Q: The target is a DUF2917 domain-containing protein from Bordetella genomosp. 13, possibly just one domain of it.

Its sequence is: MSFSLPPGAAVKLRRAVGVRILCRTGTLWVSEYRRAEDLVLQAGQCAQVGSDSAIVLSGLPSAEVEIQQPESRP

The starting 81-residue minibinder is: SSLEIVLEEALEIILEQLKKKGSPDKKEYEKIVKSFNKLKKIMEKNGVSAEEARKALQAKAAAFLGILPEDDDNFMFIELQ

A model of the two together, with the target as the first chain:
Amino acid sequence: MSFSLPPGAAVKLRRAVGVRILCRTGTLWVSEYRRAEDLVLQAGQCAQVGSDSAIVLSGLPSAEVEIQQPESRP
Amino acid sequence: SSLEIVLEEALEIILEQLKKKGSPDKKEYEKIVKSFNKLKKIMEKNGVSAEEARKALQAKAAAFLGILPEDDDNFMFIELQ
Repeated sequence: MSFSLPPGAAVKLRRAVGVRILCRTGTLWVSEYRRAEDLVLQAGQCAQVGSDSAIVLSGLPSAEVEIQQPESRP
Repeated sequence: SSLEIVLEEALEIILEQLKKKGSPDKKEYEKIVKSFNKLKKIMEKNGVSAEEARKALQAKAAAFLGILPEDDDNFMFIELQ
């Protein structure tokens, strides 16, 4: 699943443990719910979600994002 | 005002709200400050405007404090099974 985050937009993911988040273009800011630590992904970098906590994705200032679910198959 | 001022003001607001709910310990405070300094450098490098930064910081505050901004129209809600 892919989508764009224009400036000022944010996406909230829930129950995303095991999901992989890839920054395709731009710069992606990844924040975990109630966590002070966050990640910043540059284009081509990815991270895997390790908790059930909600995650907020924002662009800095924008990004194109790909979300890969571990059980998603055609 | 500069991007730095917006970021510092947002940090102060978040820390003020945390004190009302229960003061963060020294480790948590340091993590919050370090996170904001990292974001400041990235936003300056990428040419993020003060208005763009304010919106991104609203999303961060909502995530960290466990609340949503009053205006939810800027959130795309995706629930994964």

Where do they meet?

A: Binder helices 2 and 3 cover a strand surface around target W29, S31 and V56. The binder's C-terminal strand pairs, backbone to backbone, with target A10 through R14. All structures and binding effects here are computed predictions rather than measurements.

Q: Taking the best design so far as the reference, what do L39→K, A62→L and F77→N do?

A: They are predicted to be tolerated, so the start remains the reference. In helix 2, K39 keeps target W29 and adds a salt bridge to target D38. Strand position 77 trades target R14 for K12, while position 62 makes no steady contact.

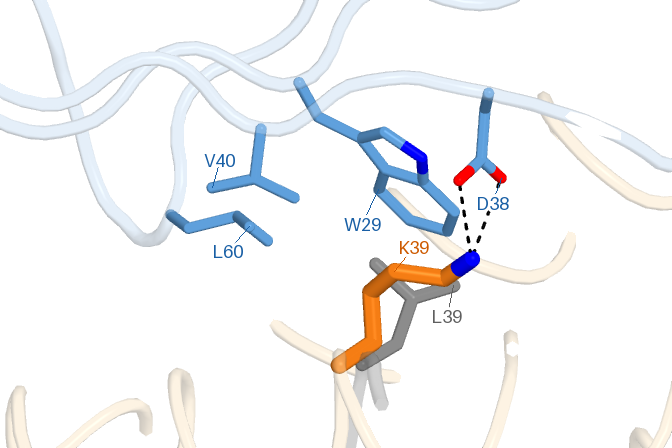
L39→K, with the old side chain gray, the new one orange, and target W29, D38, V40 and L60 blue. Dashes in these pictures mark polar contacts in a single prediction; the discussion ignores those that don't recur across predictions.

Q: What about I67→L, L68→Y, F75→T and L80→R, all in loops?

A: This mutant ranks about level and is set aside. Y68 and T75 lean on target K12, and position 67 still grazes target Y33. R80 loses leucine's contacts around target A16 and V19, which gains elsewhere may offset.

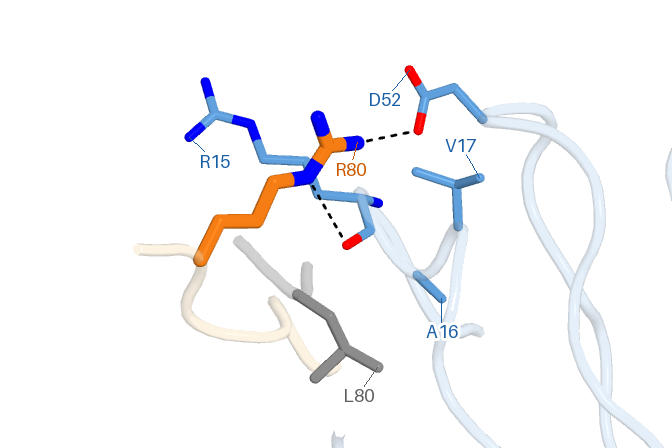
L80→R near target R15, A16 and V17, with the old binder overlaid on the new pose.

Q: And V48→L, K60→V and F75→M?

A: Predicted affinity holds steady, and the reference stays. Loop positions 48 and 75 keep their partners. In helix 3, V60 retains target W29 but loses lysine's bonds to target A36 and D38, suggesting those are dispensable.

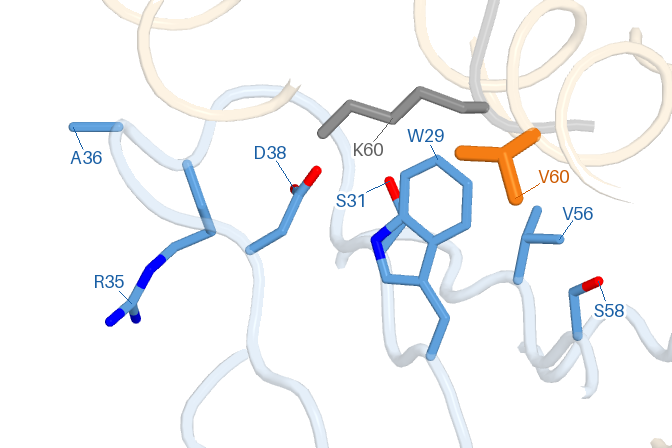
K60→V beside target W29, A36 and D38.

Q: How do I42→V, K60→H and A63→L fare?

A: They are predicted to strengthen binding, making a new reference. H60 exchanges lysine's salt bridge for hydrogen bonds to target S31 and S58, whose hydroxyls suit its ring nitrogens. Nearby, L63 loses a backbone bond to target R34 but spreads across target S31 to Y33 and A54 to V56. V42 adds target L60. No substitution can be credited alone.

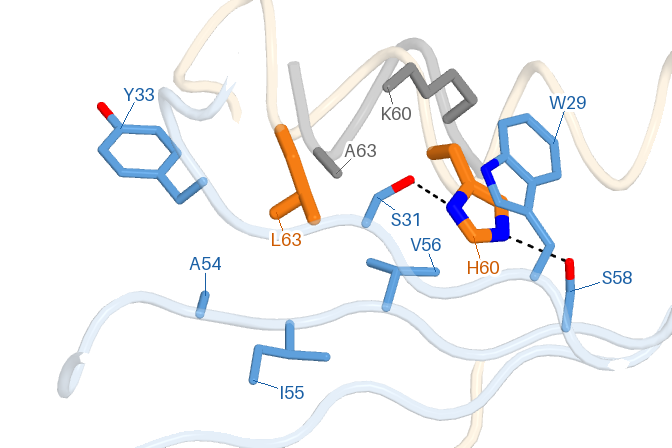
K60→H and A63→L among target W29, S31, Y33, V56 and S58.

Q: What follows from A50→P, M76→A, F77→I and E79→D?

A: The ranking hardly moves, so none is kept. A76 loses target V11 but preserves strand pairing, which uses backbone atoms. I77 keeps target R14, D79 still pairs with target R15, and position 50 stays off the interface.

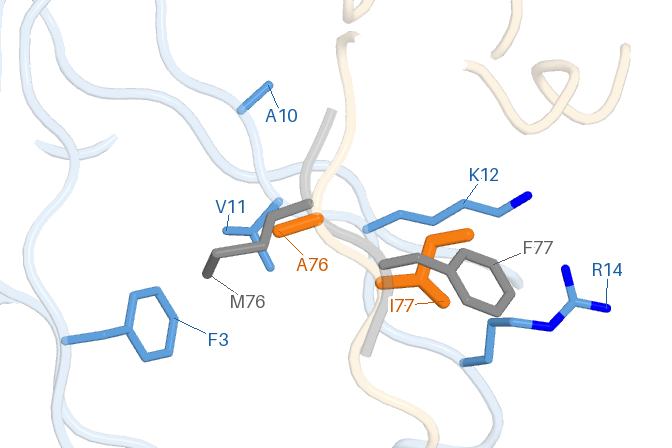
M76→A and F77→I along target A10, V11, K12 and R14.

Q: What of K31→F, L68→Y and F77→N?

A: They are predicted to be tolerated, leaving the reference unchanged. Where leucine had no steady partner, Y68 hydrogen-bonds to target R14 and meets target Y33 and A54. N77 largely gives up phenylalanine's contacts, possibly cancelling that gain.

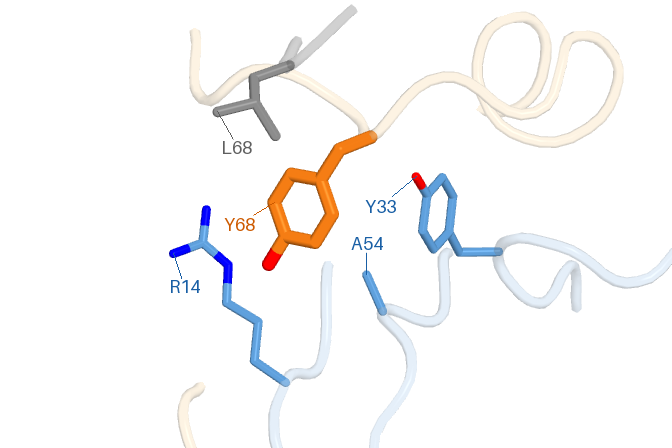
L68→Y near target R14, Y33 and A54, with the old binder overlaid on the new pose.

Q: And I32→W, L57→Y and L68→W?

A: Predicted affinity is similar, and the reference stands. W68 reaches target K12 and V56, but W32 in helix 2 loses target A36. Y57 in helix 3 rests against target W29 as leucine did.

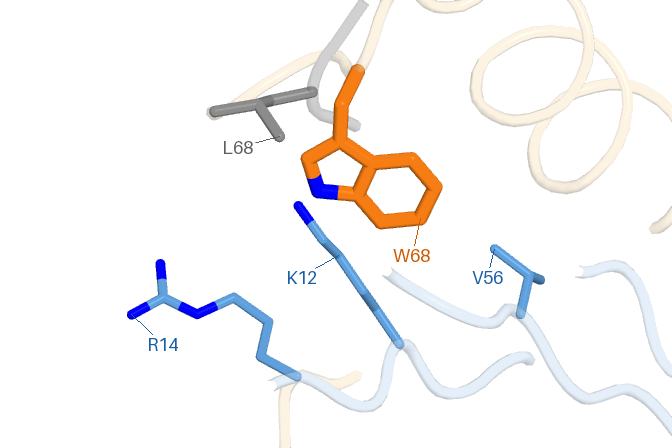
L68→W beside target K12, R14 and V56.

Q: What happens with H60→W, I78→Y and E79→Q?

A: The mutant ranks about the same and is not adopted. W60 keeps the hydrogen bond to target S31 but not S58. The pose shifts: Y78 leaves target M1, V11 and L13 and pairs with target A10, while Q79 swaps its salt bridge for bonds to the backbone of target P7 and G8. This rearrangement may compensate for the losses.

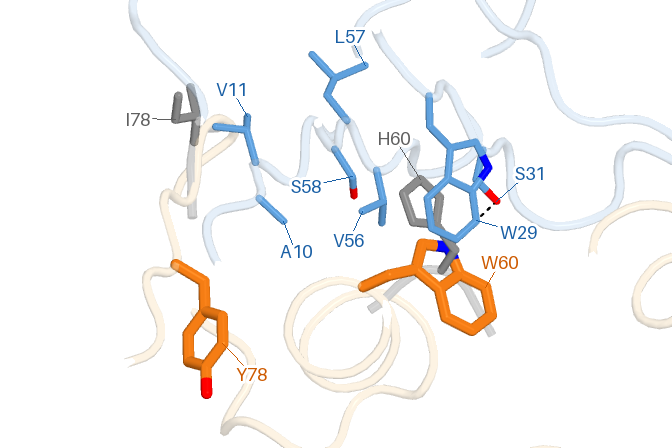
H60→W and I78→Y with target A10, V11, W29, S31 and S58.

Q: How about K31→N, A56→W, M76→E and L80→E?

A: They are predicted to weaken binding and are dropped. The binder cannot be placed reliably, so its new contacts are unknown. Tryptophan may crowd target W29, where alanine sat, and glutamates may suit nonpolar target V11 and V19 poorly.

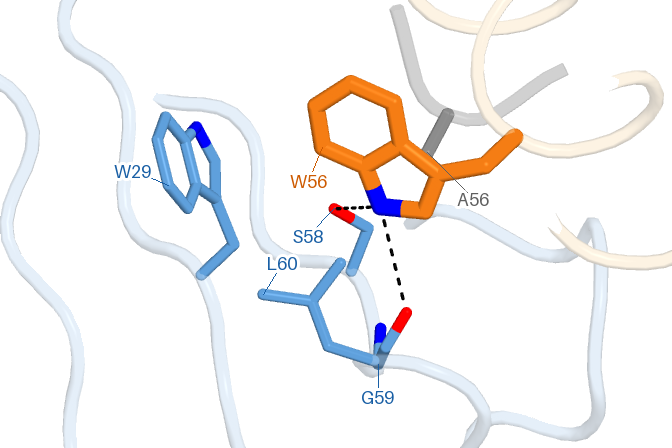
A56→W with target W29, S58, G59 and L60.

Q: What do L39→I, E52→T, F77→I and L80→M bring?

A: Predicted affinity increases, and this becomes the reference. Flexible, nonpolar M80 keeps leucine's contacts and extends to target M1, I67 and Q69, plausibly contributing. T52 in helix 3 adds target P61, I39 stays on target W29, and I77 retains target R14 but not K12.

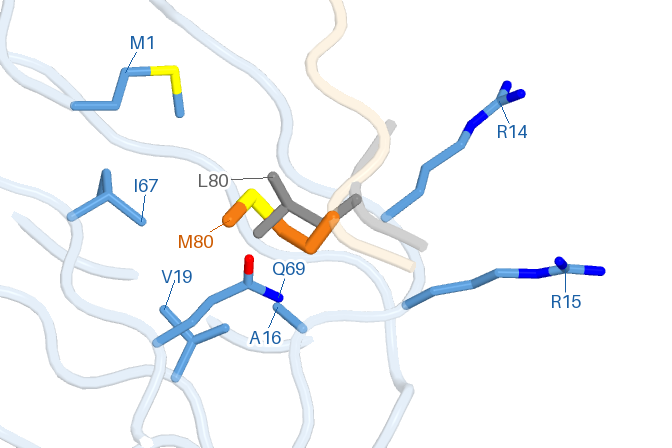
L80→M among target M1, A16, V19, I67 and Q69.

Q: And D72→N by itself?

A: It is predicted to be advantageous and is carried forward. Neither side chain at this loop position contacts the target steadily, so direct contacts do not explain it. Removing the charge may resettle the loop, since binder P69 gains a backbone hydrogen bond to target K12.

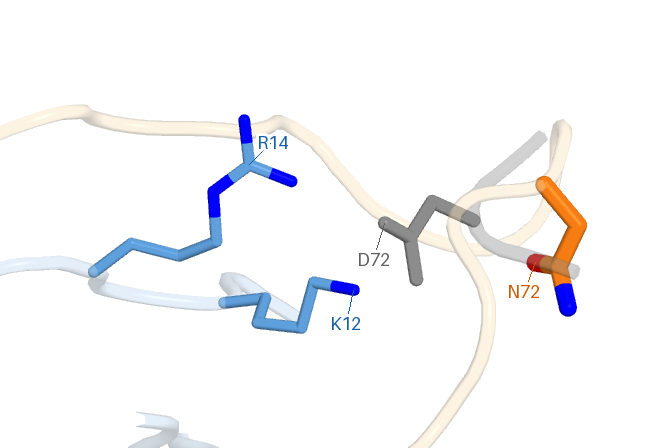
D72→N with target K12 and R14.

Q: What about S35→L, I39→F and G66→L?

A: Predicted affinity decreases sharply, so the reference stays. In helix 2, L35 lacks the hydroxyl to keep serine's hydrogen bond with the target D38 backbone. F39 still meets target W29, position 66 grazes target K12 instead of Y33, and the pose shifts. Added bulk may be responsible.

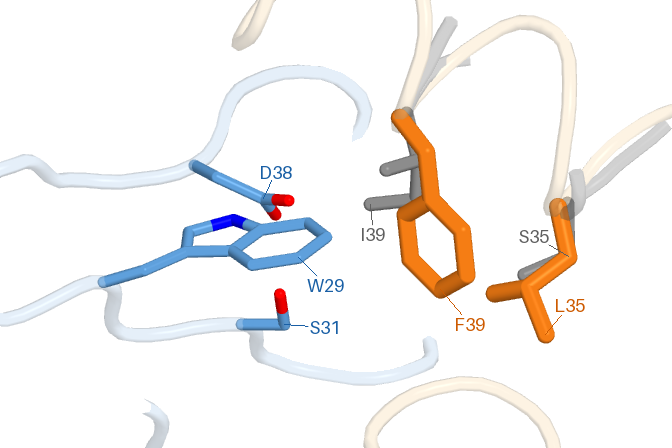
I39→F and S35→L near target W29, S31 and D38, with the old binder overlaid on the new pose.

Q: How do L57→E, E70→S and I78→T compare?

A: They are predicted to be severely damaging and are discarded. Charged E57 nearly loses target W29, and S70 loses a faint contact with target K12. Small, polar T78 gives up target M1, F3, V11 and L13, along with its backbone pairing. Lost hydrophobic burial is a likely cause.

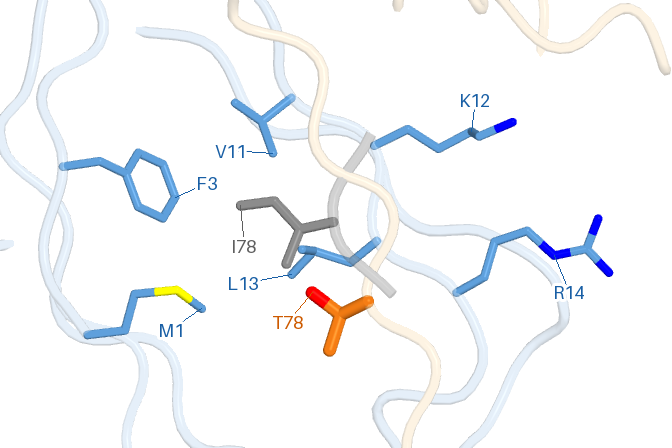
I78→T beside target M1, F3, V11 and L13.

Q: And K31→R, K34→R and E79→D?

A: This mutant ranks higher and becomes the reference. In helix 2, R34 makes a salt bridge to target E37 that lysine lacked, while R31 stays against target A36. D79 bridges target R15 as well as R14. Better charge pairing may explain the gain.

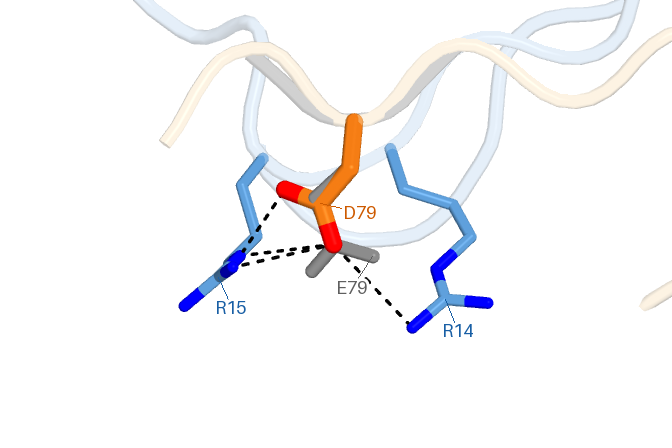
E79→D beside target R14 and R15.

Q: What comes of K40→F, D71→G and F75→Y?

A: They are predicted to be tolerated but are not kept. G71 forfeits the loop's salt bridges to target K12 and R14. Y75 holds target A10 and K12 but loses V56, and position 40 remains unengaged. New helix 2 contacts may balance this.

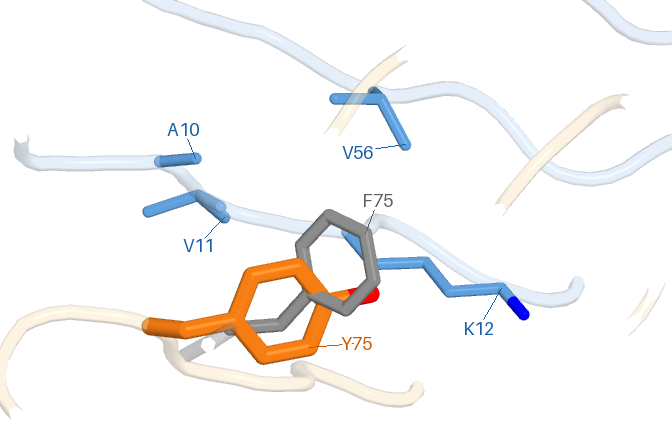
F75→Y with target A10, V11, K12 and V56.

Q: What about A56→W, H60→Y and L68→F?

A: The mutant ranks far lower and is rejected. Y60 loses histidine's hydrogen bonds to target S31 and S58, W56 now bonds to that S58, and F68 leaves target Y33. Two enlarged rings a helical turn apart may compete for space around target W29.

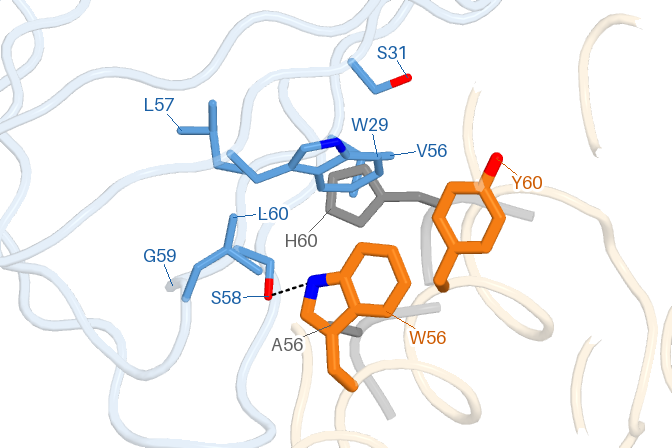
H60→Y and A56→W around target W29, S31 and S58.

Q: And N46→E, F64→L and F75→Y?

A: They are predicted to strengthen binding and join the reference. Y75 keeps phenylalanine's contacts and adds target V11, which binder M76 releases. L64 still meets target W29, while E46 loses hydrogen bonds to target T27 and L60. These contacts do not clearly explain the gain, and Y75 also appears in a neutral mutant.

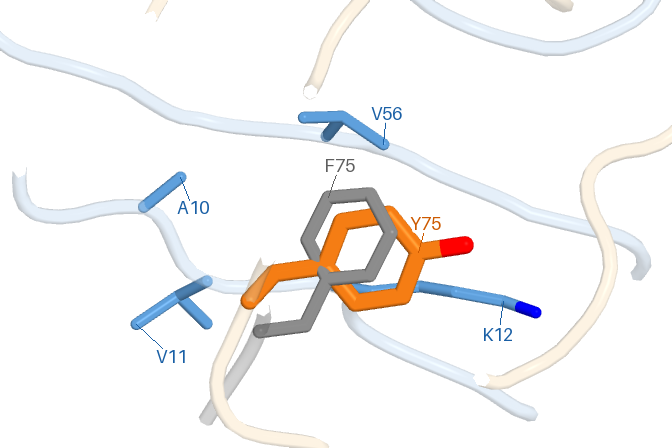
F75→Y beside target A10, V11, K12 and V56.

Q: Which design is best overall?

A: That mutant, which ranks far above the start and has a confidently predicted interface.

Its sequence is: SSLEIVLEEALEIILEQLKKKGSPDKKEYERIVRSFNKIKKVMEKEGVSAETARKALQAHAALLLGILPEDNDNYMIIDMQ

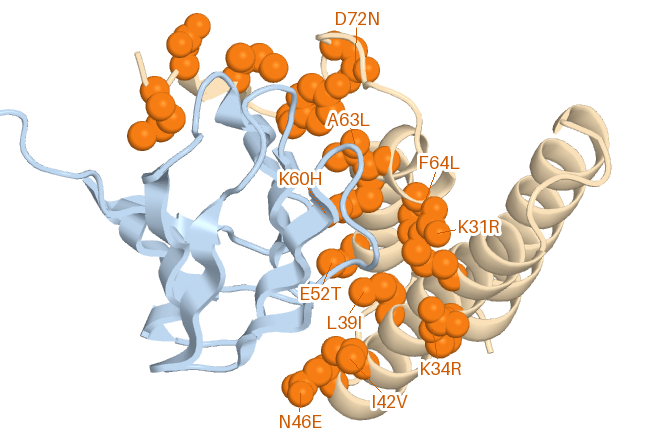
The final complex, with the target pale blue, the binder pale orange, and side chains that differ from the start as orange spheres.

Q: What does this target want from a binder?

A: The predictions favor aliphatic side chains around target W29, at binder positions 39, 56, 57 and 64, with H60 bonding to the target serines and L63 covering the adjacent surface. They also favor a paired strand, with hydrophobic I78 and M80 against the patch around target M1. At the edges, binder S35 offers a hydroxyl, R34 complements target E37, and D79 complements target R14 and R15. Neutral N72 is preferred over aspartate, the only preference isolated by a single substitution.

Grouped substitutions argue more tentatively against tryptophan at 56, especially alongside tyrosine at 60, against added bulk at 35, 39 and 66 together, and against making 57 charged while making 78 small and polar.